# A nanobody against a Streptomyces phosphopantetheinyl transferase

This site on Sfp, a 4'-phosphopantetheinyl transferase from Streptomyces, asks a binder to handle charge and grease in close quarters. The enzyme presents acidic residues (Asp106, Glu126, Glu170), arginines (Arg46, Arg58, Arg108) and a nonpolar patch (Ile138, Phe141, Trp166). Covering nonpolar surface is generally favorable, but any charge buried along the way needs a partner to replace its water.

All the structures and outcomes here are computed predictions, untested by experiment.

Target sequence: MSAAAVVGGDPVTGTADVWLLPEHAIDAFAAECGGEGLLSEDERTRMARLLRPADRKRFLARRMLCRFALSARTGRPLGEWRFTIAPHGRPEPEPGTDGLRFSLADTRGLVVCAVTAGRACGIDVEQTSVSAESAHHISRFFASEELLELSALDPDALVARVGELWVLKEAYLKAQGTGLHRSLAGFSFAPRGPTGAGRITVRDSVRPGAWTFELFRPGPDHLVALAVEGDDRAAVRQTWLTGSGKPTDPRRGDGP

Starting nanobody: DVQLVESGGGLVQPGGSLRLSCAASGRAFIGRTMGWFRQAPGKEREFVVAINFLGSTDDAVSLEGRFTISRDNAKNTVYLQINSLRPEDTAVYYCASSFSRSLSGAGLEDSYEYWGQGTLVTVSS

This is the structural model for those sequences.
């Protein structure tokens, strides 16, 4: 068993923890976690440069949520986590995070964080409102195999599928740490059947490797994709943070 | 070689409307989240609104109701429609291009790689 597998008394090595923080719960969650007092000096300086309360709120939410998610997995105090700030403003873990990997994403209404042990991960969240015009334009940047799938879909199914491919591609690229350096046409997700059932797979000749994916709708306005390194499908534990001032049990899939 | 060029600023009356444009080179636009920021005289630059390549927008638009972002992906152009203008909207408005394709962190200046030189909007008092 890895060191991460002994935390909490249960074997958790194969589990991806997904934490969902709705925007309306941020103030209560941040207060429960200790608020600004847990931020590093650098983080407080960067937050002070954000003049709008909503922007400060989101900044705080991201920095508290990653600390909370890592602490929930390990039992370490919230104040022990150290992060560096990448040039694009994302928090990145300092070396020596006990073999843990995490990924953050946020969009209007929702902040999400994924934590895995020993397996690279990426998470992304997208709003479900996509115009047909945007969907058609964006699809031109997808792989040929994906364009073939899209060409067989009626207009509403095409729009929905473009949203799925977008968020899957973003989660995958985040897990690799490659960002905008890779073209969205440079790898392809296999077609999905009419029900959307079955395993999600990627073909990537430039960066071959085994990956598992999850795609889910945590509420009517959002679509989330999770990418996890490895052949074995990770058990996914989803937990909503309700804003009650006390986080819910991470082993339960509580919704909004 | 990378350019973001804002236009459409000027002097307007309170209650009026204005449409700002930002023409971007392809490297600064394709696949990227685009944002608008503003800086009033003597103040720090602040986030206004963002839109990703998929067309999803940041909450800032919903909070004010007066600012609407849109993009024309065929023309590599992003727009900011400002309605019901007020004297406190007087600022230099900047277009910015993100390191990211998503809206994650879109309100943070450090999420943006390229910046335009700005266009001045003056609302008479």
């Amino acid at each position: 068993m890895s060191a991460a597998a002994v935390v909490g008394g249960d074997p958790v090595t194969g589990t991806a923890d997904v934490w969902l923080l709705p925007e309306h719960a941020i103030d209560a969650f941040a207060a429960e976690c200790g608020g600004e007092g847990l931020l590093s000096e650098d983080e407080r300086t960067r937050m002070a440069r954000l003049l709008r309360p909503a922007d400060r709120k989101r900044f705080l939410a991201r920095r508290m949520l990653c600390r909370f998610a890592l602490s929930a997995r390990t039992g370490r105090p919230l104040g022990e986590w150290r992060f560096t700030i990448a040039p694009h403003g994302r928090p990145e873990p300092e070396p020596g995070t006990d073999g843990l990997r995490f990924s953050l994403a946020d969009t209007r209404g929702l902040v999400v964080c994924a934590v895995t042990a020993g397996r690279a991960c990426g998470i992304d969240v997208e709003q479900t409102s996509v115009s047909a015009e945007s969907a058609h334009h964006i699809s031109r940047f997808f792989a040929s195999e994906e364009l073939l799938e899209l060409s067989a879909l009626d207009p509403d199914a095409l729009v929905a599928r473009v949203g799925e491919l977008w968020v899957l591609k973003e989660a995958y690229l985040k897990a690799q740490g490659t960002g905008l350096h890779r073209s969205l046409a440079g790898f392809s997700f296999a077609p999905r059947g009419p029900t959307g059932a079955g395993r999600i797979t990627v073909r990537d000749s430039v960066r071959p490797g085994a990956w598992t994916f999850e795609l889910f709708r945590p509420g009517p306005d959002h679509l989330v994709a999770l990418a996890v390194e490895g052949d074995d499908r990770a058990a996914v534990r989803q937990t909503w943070l309700t804003g009650s001032g006390k986080p819910t049990d991470p082993r339960r899939g509580d919704g909004p | 070689d990378v350019q973001l060029v804002e236009s459409g600023g000027g002097l307007v009356q309170p209650g009026g409307s204005l449409r700002l444009s930002c023409a971007a080179s392809g490297r600064a636009f394709i696949g990227r989240t685009m944002g608008w920021f503003r800086q009033a005289p003597g103040k720090e630059r602040e986030f206004v609104v963002a839109i990703n390549f998929l067309g999803s927008t940041d909450d800032a638009v919903s909070l004010e109701g007066r600012f609407t972002i849109s993009r024309d992906n065929a023309k590599n152009t992003v727009y900011l429609q400002i309605n019901s203008l007020r004297p406190e909207d007087t600022a230099v408005y900047y277009c910015a291009s993100s390191f990211s394709r998503s809206l994650s962190g879109a309100g943070l200046e450090d999420s943006y790689e390229y910046w335009g030189q700005g266009t001045l909007v003056t609302v008479s008092s």

Residues are numbered sequentially along each chain, not by an antibody scheme. Every replacement is in the binder, and each variant is built on and compared with the parent, the best design up to that point.

## The base of CDR3 and the CDR2 loop

The binder bearing methionine in place of Ser98 is predicted to bind far worse than the parent. This CDR3 serine only grazes the target's Leu180, and the variant has no reliable docked structure. So slight a contact does not explain the loss, though methionine may be too bulky for the base of the loop.

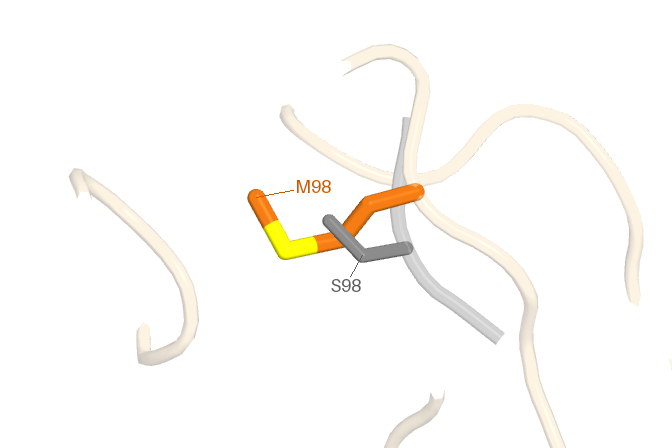
Methionine in place of Ser98, with the old side chain gray and the new one orange; target residues, blue in these close-ups, are too distant to be drawn here. Only one of the repeated predictions is pictured each time, with dashes for its possible hydrogen bonds; the text follows the consensus of the predictions, so the two can differ.

Introduced into CDR2, aspartate in place of Asn52 gives a much lower predicted affinity. The asparagine hydrogen-bonds to the target's Glu126, whereas the variant finds no convincing binding mode. Aspartate keeps the shape but exchanges a hydrogen-bond donor for a negative charge, which the glutamate would probably repel.

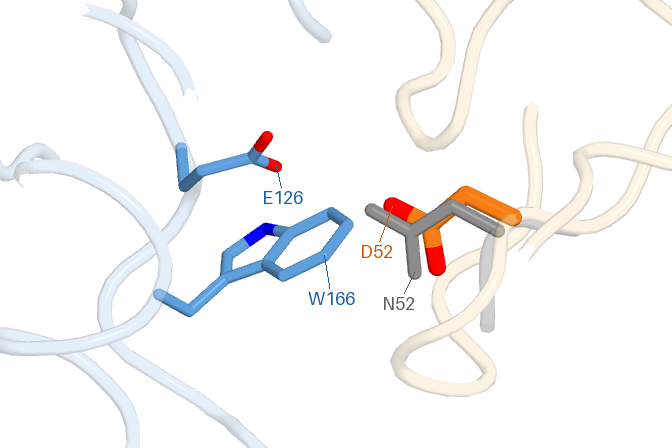
Aspartate in place of Asn52, with the target's Glu126 and Trp166.

With valine in place of Phe53 and glycine in place of Ser104, the binder is expected to bind far less tightly. In the parent, the CDR2 phenylalanine lies against the target's His137, Ile138, Phe141 and Trp166, while the CDR3 serine hydrogen-bonds to the backbone of the target's Asp106. The variant cannot be placed with confidence, and the loss cannot be assigned to either replacement alone.

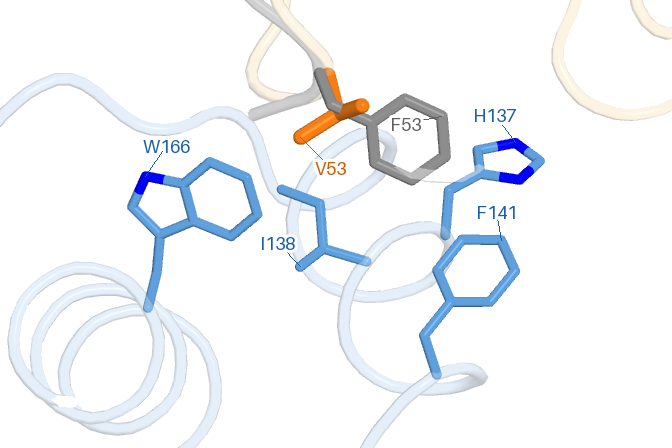
Valine in place of Phe53, with the target's His137, Ile138, Phe141 and Trp166.

## Beside the target's His88 and Trp166

Consider tyrosine in place of Phe99, in CDR3. It leaves predicted binding about the same. Both rings rest against the target's His88, so the added hydroxyl seems to matter little. The binder's Ser100 picks up a hydrogen bond to the target's Arg90, without evident benefit, and the parent stays.

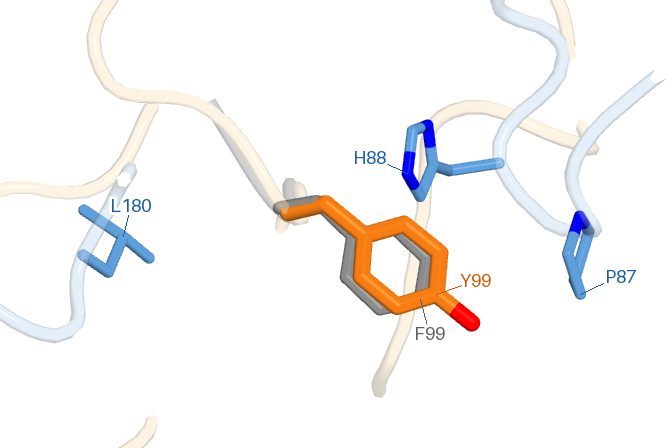
Tyrosine in place of Phe99, with the target's Pro87, His88 and Leu180.

After isoleucine goes in place of Leu54, predicted binding is essentially unchanged. The new CDR2 side chain still meets the target's Val130, Ile138 and Trp166, although it loses touch with Glu126, and the binder's Asp58 now sits near the like-charged Asp106 of the target. The nonpolar pocket apparently accepts either isomer, and leucine is retained.

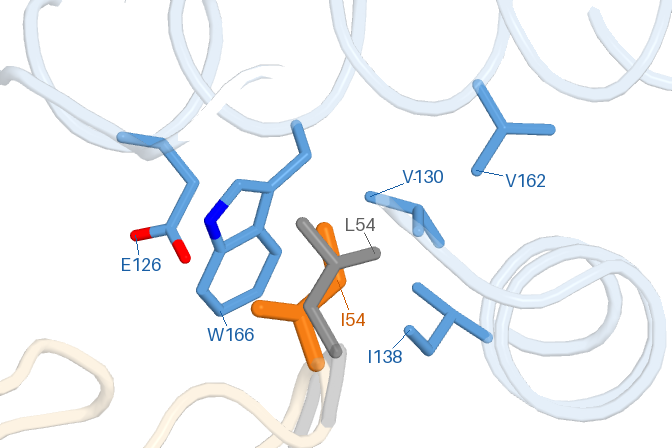
Isoleucine in place of Leu54, with the target's Glu126, Val130, Ile138, Val162 and Trp166.

The binder bearing arginine in place of Phe99 is predicted to hold the target about as well as the parent. The contact with the target's His88 disappears, and the arginine merely brushes Leu180. That suggests the ring contributes little, although nothing is gained and phenylalanine stays.

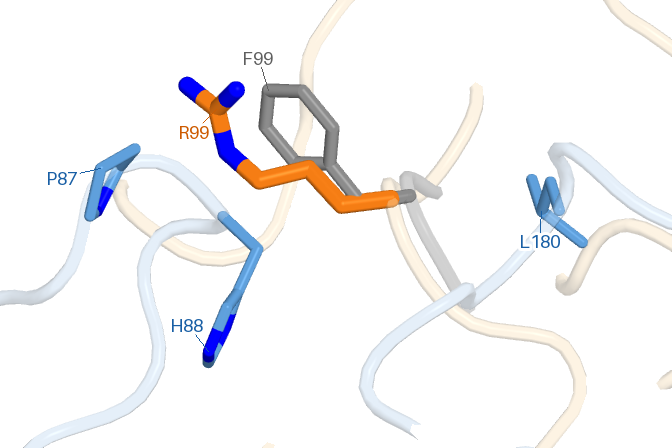
Arginine in place of Phe99, with the target's Pro87, His88 and Leu180.

## Along CDR3 and across to CDR1 and CDR2

Leucine in place of Gly107 gives a greatly improved predicted affinity. The glycine hardly reaches the target's Leu50, but leucine lies against both Leu50 and Arg58, whose long side chain offers some nonpolar surface. Elsewhere in CDR3, Ser102 gains a hydrogen bond to the target's Asp124. The likely explanation is that leucine fills an empty space and helps seat the loop. This variant becomes the parent.

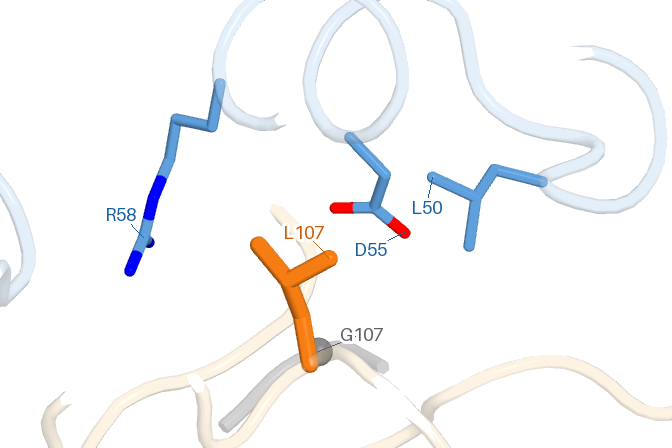
Leucine in place of Gly107, with the target's Leu50, Asp55 and Arg58.

With lysine in place of Arg101 and threonine in place of Ser104, both in CDR3, the binder is expected to bind much more weakly. The arginine lies among the target's Trp166, Leu180 and Leu184, forms a salt bridge with Glu170, and hydrogen-bonds to the backbone of Gly179 and Arg182. The serine bonds to the target's Asp106. No dependable complex emerges for the variant. Lysine cannot reproduce the flat, spread-out donors of arginine, and threonine's methyl may crowd its site, so either could be responsible.

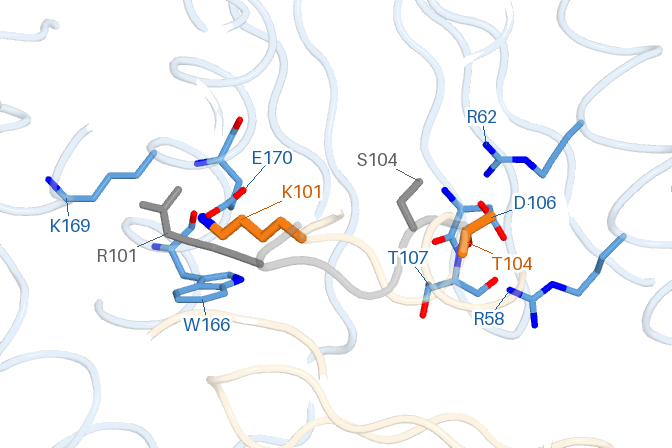
Lysine in place of Arg101 and threonine in place of Ser104, laid onto the parent's pose, with target residues including Asp106, Trp166 and Glu170.

Now take asparagine in place of Arg32 together with alanine in place of Leu54. Predicted binding suffers badly. In the parent, the CDR1 arginine leans on the target's Leu180, and the leucine fills the pocket lined by Val130, Ile138 and Trp166. The variant has no trustworthy placement. Both replacements shorten a side chain and plausibly leave gaps, but their effects cannot be separated.

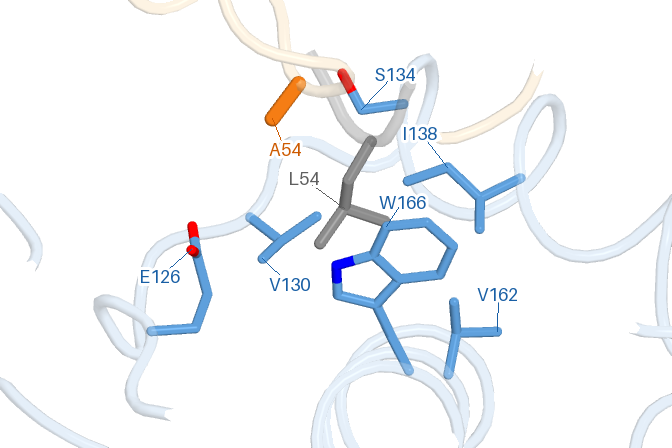
Alanine in place of Leu54, with target residues including Val130, Ile138 and Trp166.

With methionine in place of both Ser104 and Gly105, predicted binding falls sharply. These small CDR3 residues hydrogen-bond to the target's Asp106, and the serine also sits against Ala105. Again the docking is unresolved. So close an approach probably leaves no room for long side chains. Every variant that alters Ser104 has fared badly, though always with a second replacement.

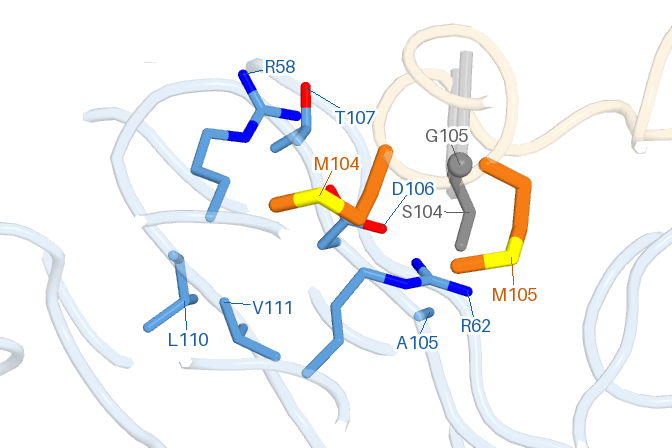
Methionine in place of Ser104 and Gly105, laid onto the parent's pose, with target residues including Ala105, Asp106 and Thr107.

## The nonpolar patch and the target's Arg58

The binder bearing glycine in place of Phe53 is predicted to bind better than the parent. The ring's contacts with the target's Ile138, Phe141 and Trp166 give way to glancing ones with Ser134, Ile138 and Trp166, while the binder's Thr57 gains a backbone hydrogen bond to the target's Arg108. Lost packing does not explain a gain, but glycine's flexibility may let CDR2 settle more comfortably. The ring is evidently dispensable here, which casts suspicion on Ser104 in the earlier valine variant without clearing valine. Gly53 is carried forward.

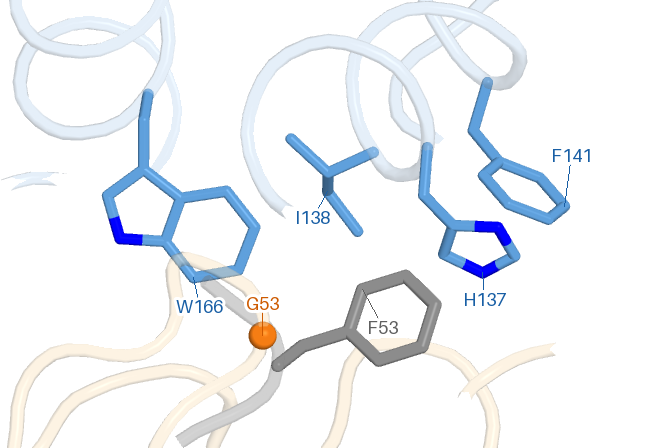
Glycine in place of Phe53, with the target's His137, Ile138, Phe141 and Trp166.

Introduced together, leucine in place of Gly31 and glutamate in place of Asp58 improve the predicted affinity. In CDR1, the glycine only skims the target's Ile138 and Trp166, whereas leucine lies against Phe141 and Leu184. In CDR2, glutamate keeps the salt bridge to the target's Arg58 and, with its longer reach, adds hydrogen bonds to the target's Thr107 and the backbone of Arg108. Either could help, and both pass into the new parent.

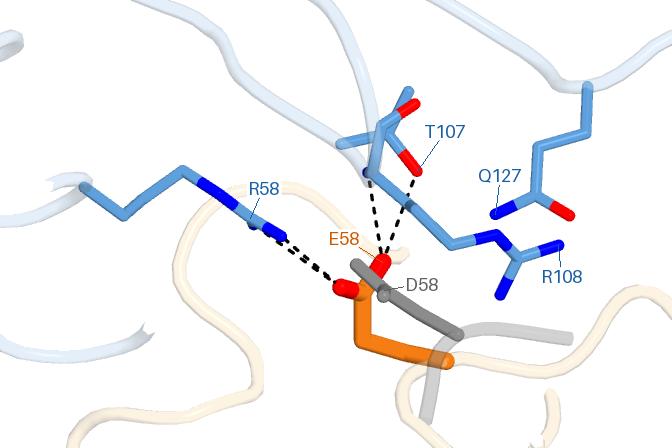
Glutamate in place of Asp58, with the target's Arg58, Thr107, Arg108 and Gln127.

With aspartate back in place of Glu58 and arginine in place of Phe99, the binder is expected to bind about as tightly. Aspartate keeps the salt bridge to the target's Arg58, but loses glutamate's hydrogen bonds and lies near the target's Asp106. Arg99 this time rests against the target's His88, as the ring did. Since that arginine was neutral before, glutamate's extra bonds seem to count for little. This hints that Leu31 supplied the preceding gain, although it is never tried alone. The parent is kept.

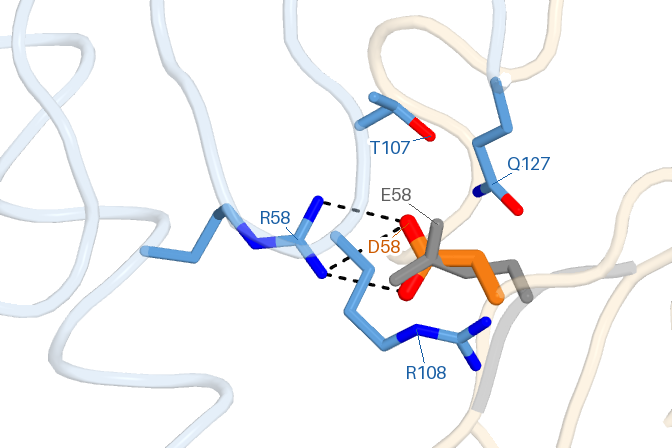
Aspartate in place of Glu58, with the target's Arg58, Thr107, Arg108 and Gln127.

## Around the target's Glu126

Next comes phenylalanine in place of Leu54, with proline in place of Glu109. The pair weakens predicted binding. The ring keeps contact with the target's Glu126, Val130 and Trp166 and reaches Ala135, Val162 and Gly163, but the Ile138 contact and a backbone hydrogen bond to Ser134 are lost. In CDR3, Glu109 has no consistent partner in this parent, proline just grazes the target's Leu50, and the binder's Leu108 now meets the target's Arg62. An oversized ring could displace CDR2, or proline could strain CDR3, and this variant cannot distinguish the two.

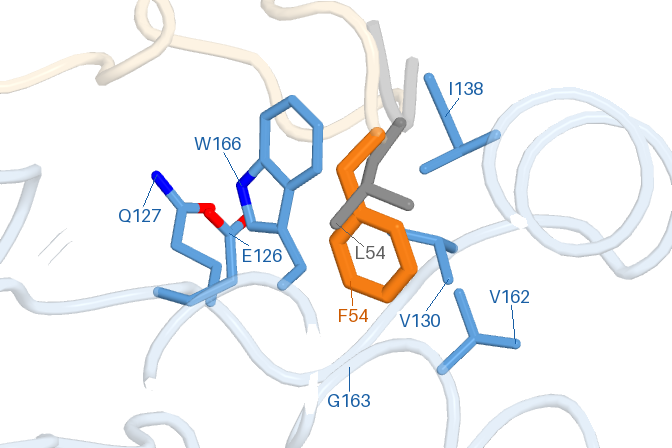
Phenylalanine in place of Leu54, with target residues including Val130, Ile138, Val162 and Trp166.

After aspartate goes in place of Ser56, predicted binding is greatly reduced. The CDR2 serine hydrogen-bonds to the target's Glu126, and aspartate puts a negative charge beside it instead. It still touches the target's Gln127 and gains a hydrogen bond to Ser129, but the binder's Leu54 loses contact with Glu126, and its Glu58 loses the bond to the target's Thr107. As at position 52, repulsion from Glu126 is the likely cause.

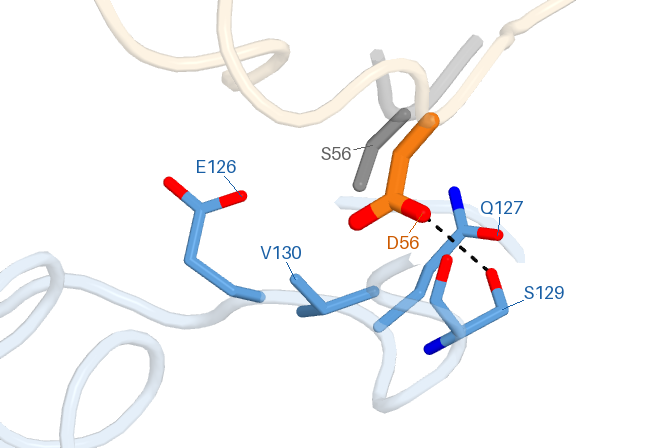
Aspartate in place of Ser56, with the target's Glu126, Gln127, Ser129 and Val130.

## What the site asks of a binder

The best design carries Leu31, Gly53, Glu58 and Leu107. It is predicted to bind far better than the starting nanobody, with a confidently modelled interface.

Final nanobody: DVQLVESGGGLVQPGGSLRLSCAASGRAFILRTMGWFRQAPGKEREFVVAINGLGSTEDAVSLEGRFTISRDNAKNTVYLQINSLRPEDTAVYYCASSFSRSLSGALLEDSYEYWGQGTLVTVSS

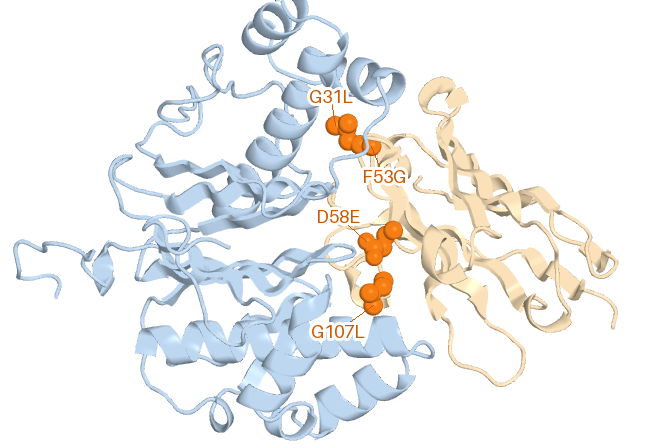
The whole final complex, with the target pale blue, the binder pale orange and the side chains that differ from the start as orange spheres.

The predictions favor aliphatic side chains where the target offers room. The clearest case is the binder's Leu107, which in the final model lies against the target's Asp55 and Arg58. Leucine or isoleucine suits position 54, in the pocket by the target's Trp166, and Leu31 probably helps against Phe141. More bulk is not always better, since glycine outdoes phenylalanine at 53 and methionine is heavily disfavored at 98.

Facing the target's Glu126, the predictions favor the neutral hydrogen-bond donors Asn52 and Ser56, and aspartate should be avoided at both. An acid does fit at binder position 58, opposite the target's Arg58, where either length seems to serve. Position 99 tolerates phenylalanine, tyrosine or arginine.

On evidence from paired replacements only, the predictions also favor keeping the binder's Arg32 against Leu180, its Arg101 against Glu170 and the nearby backbone, and its small Ser104 and Gly105 against Asp106.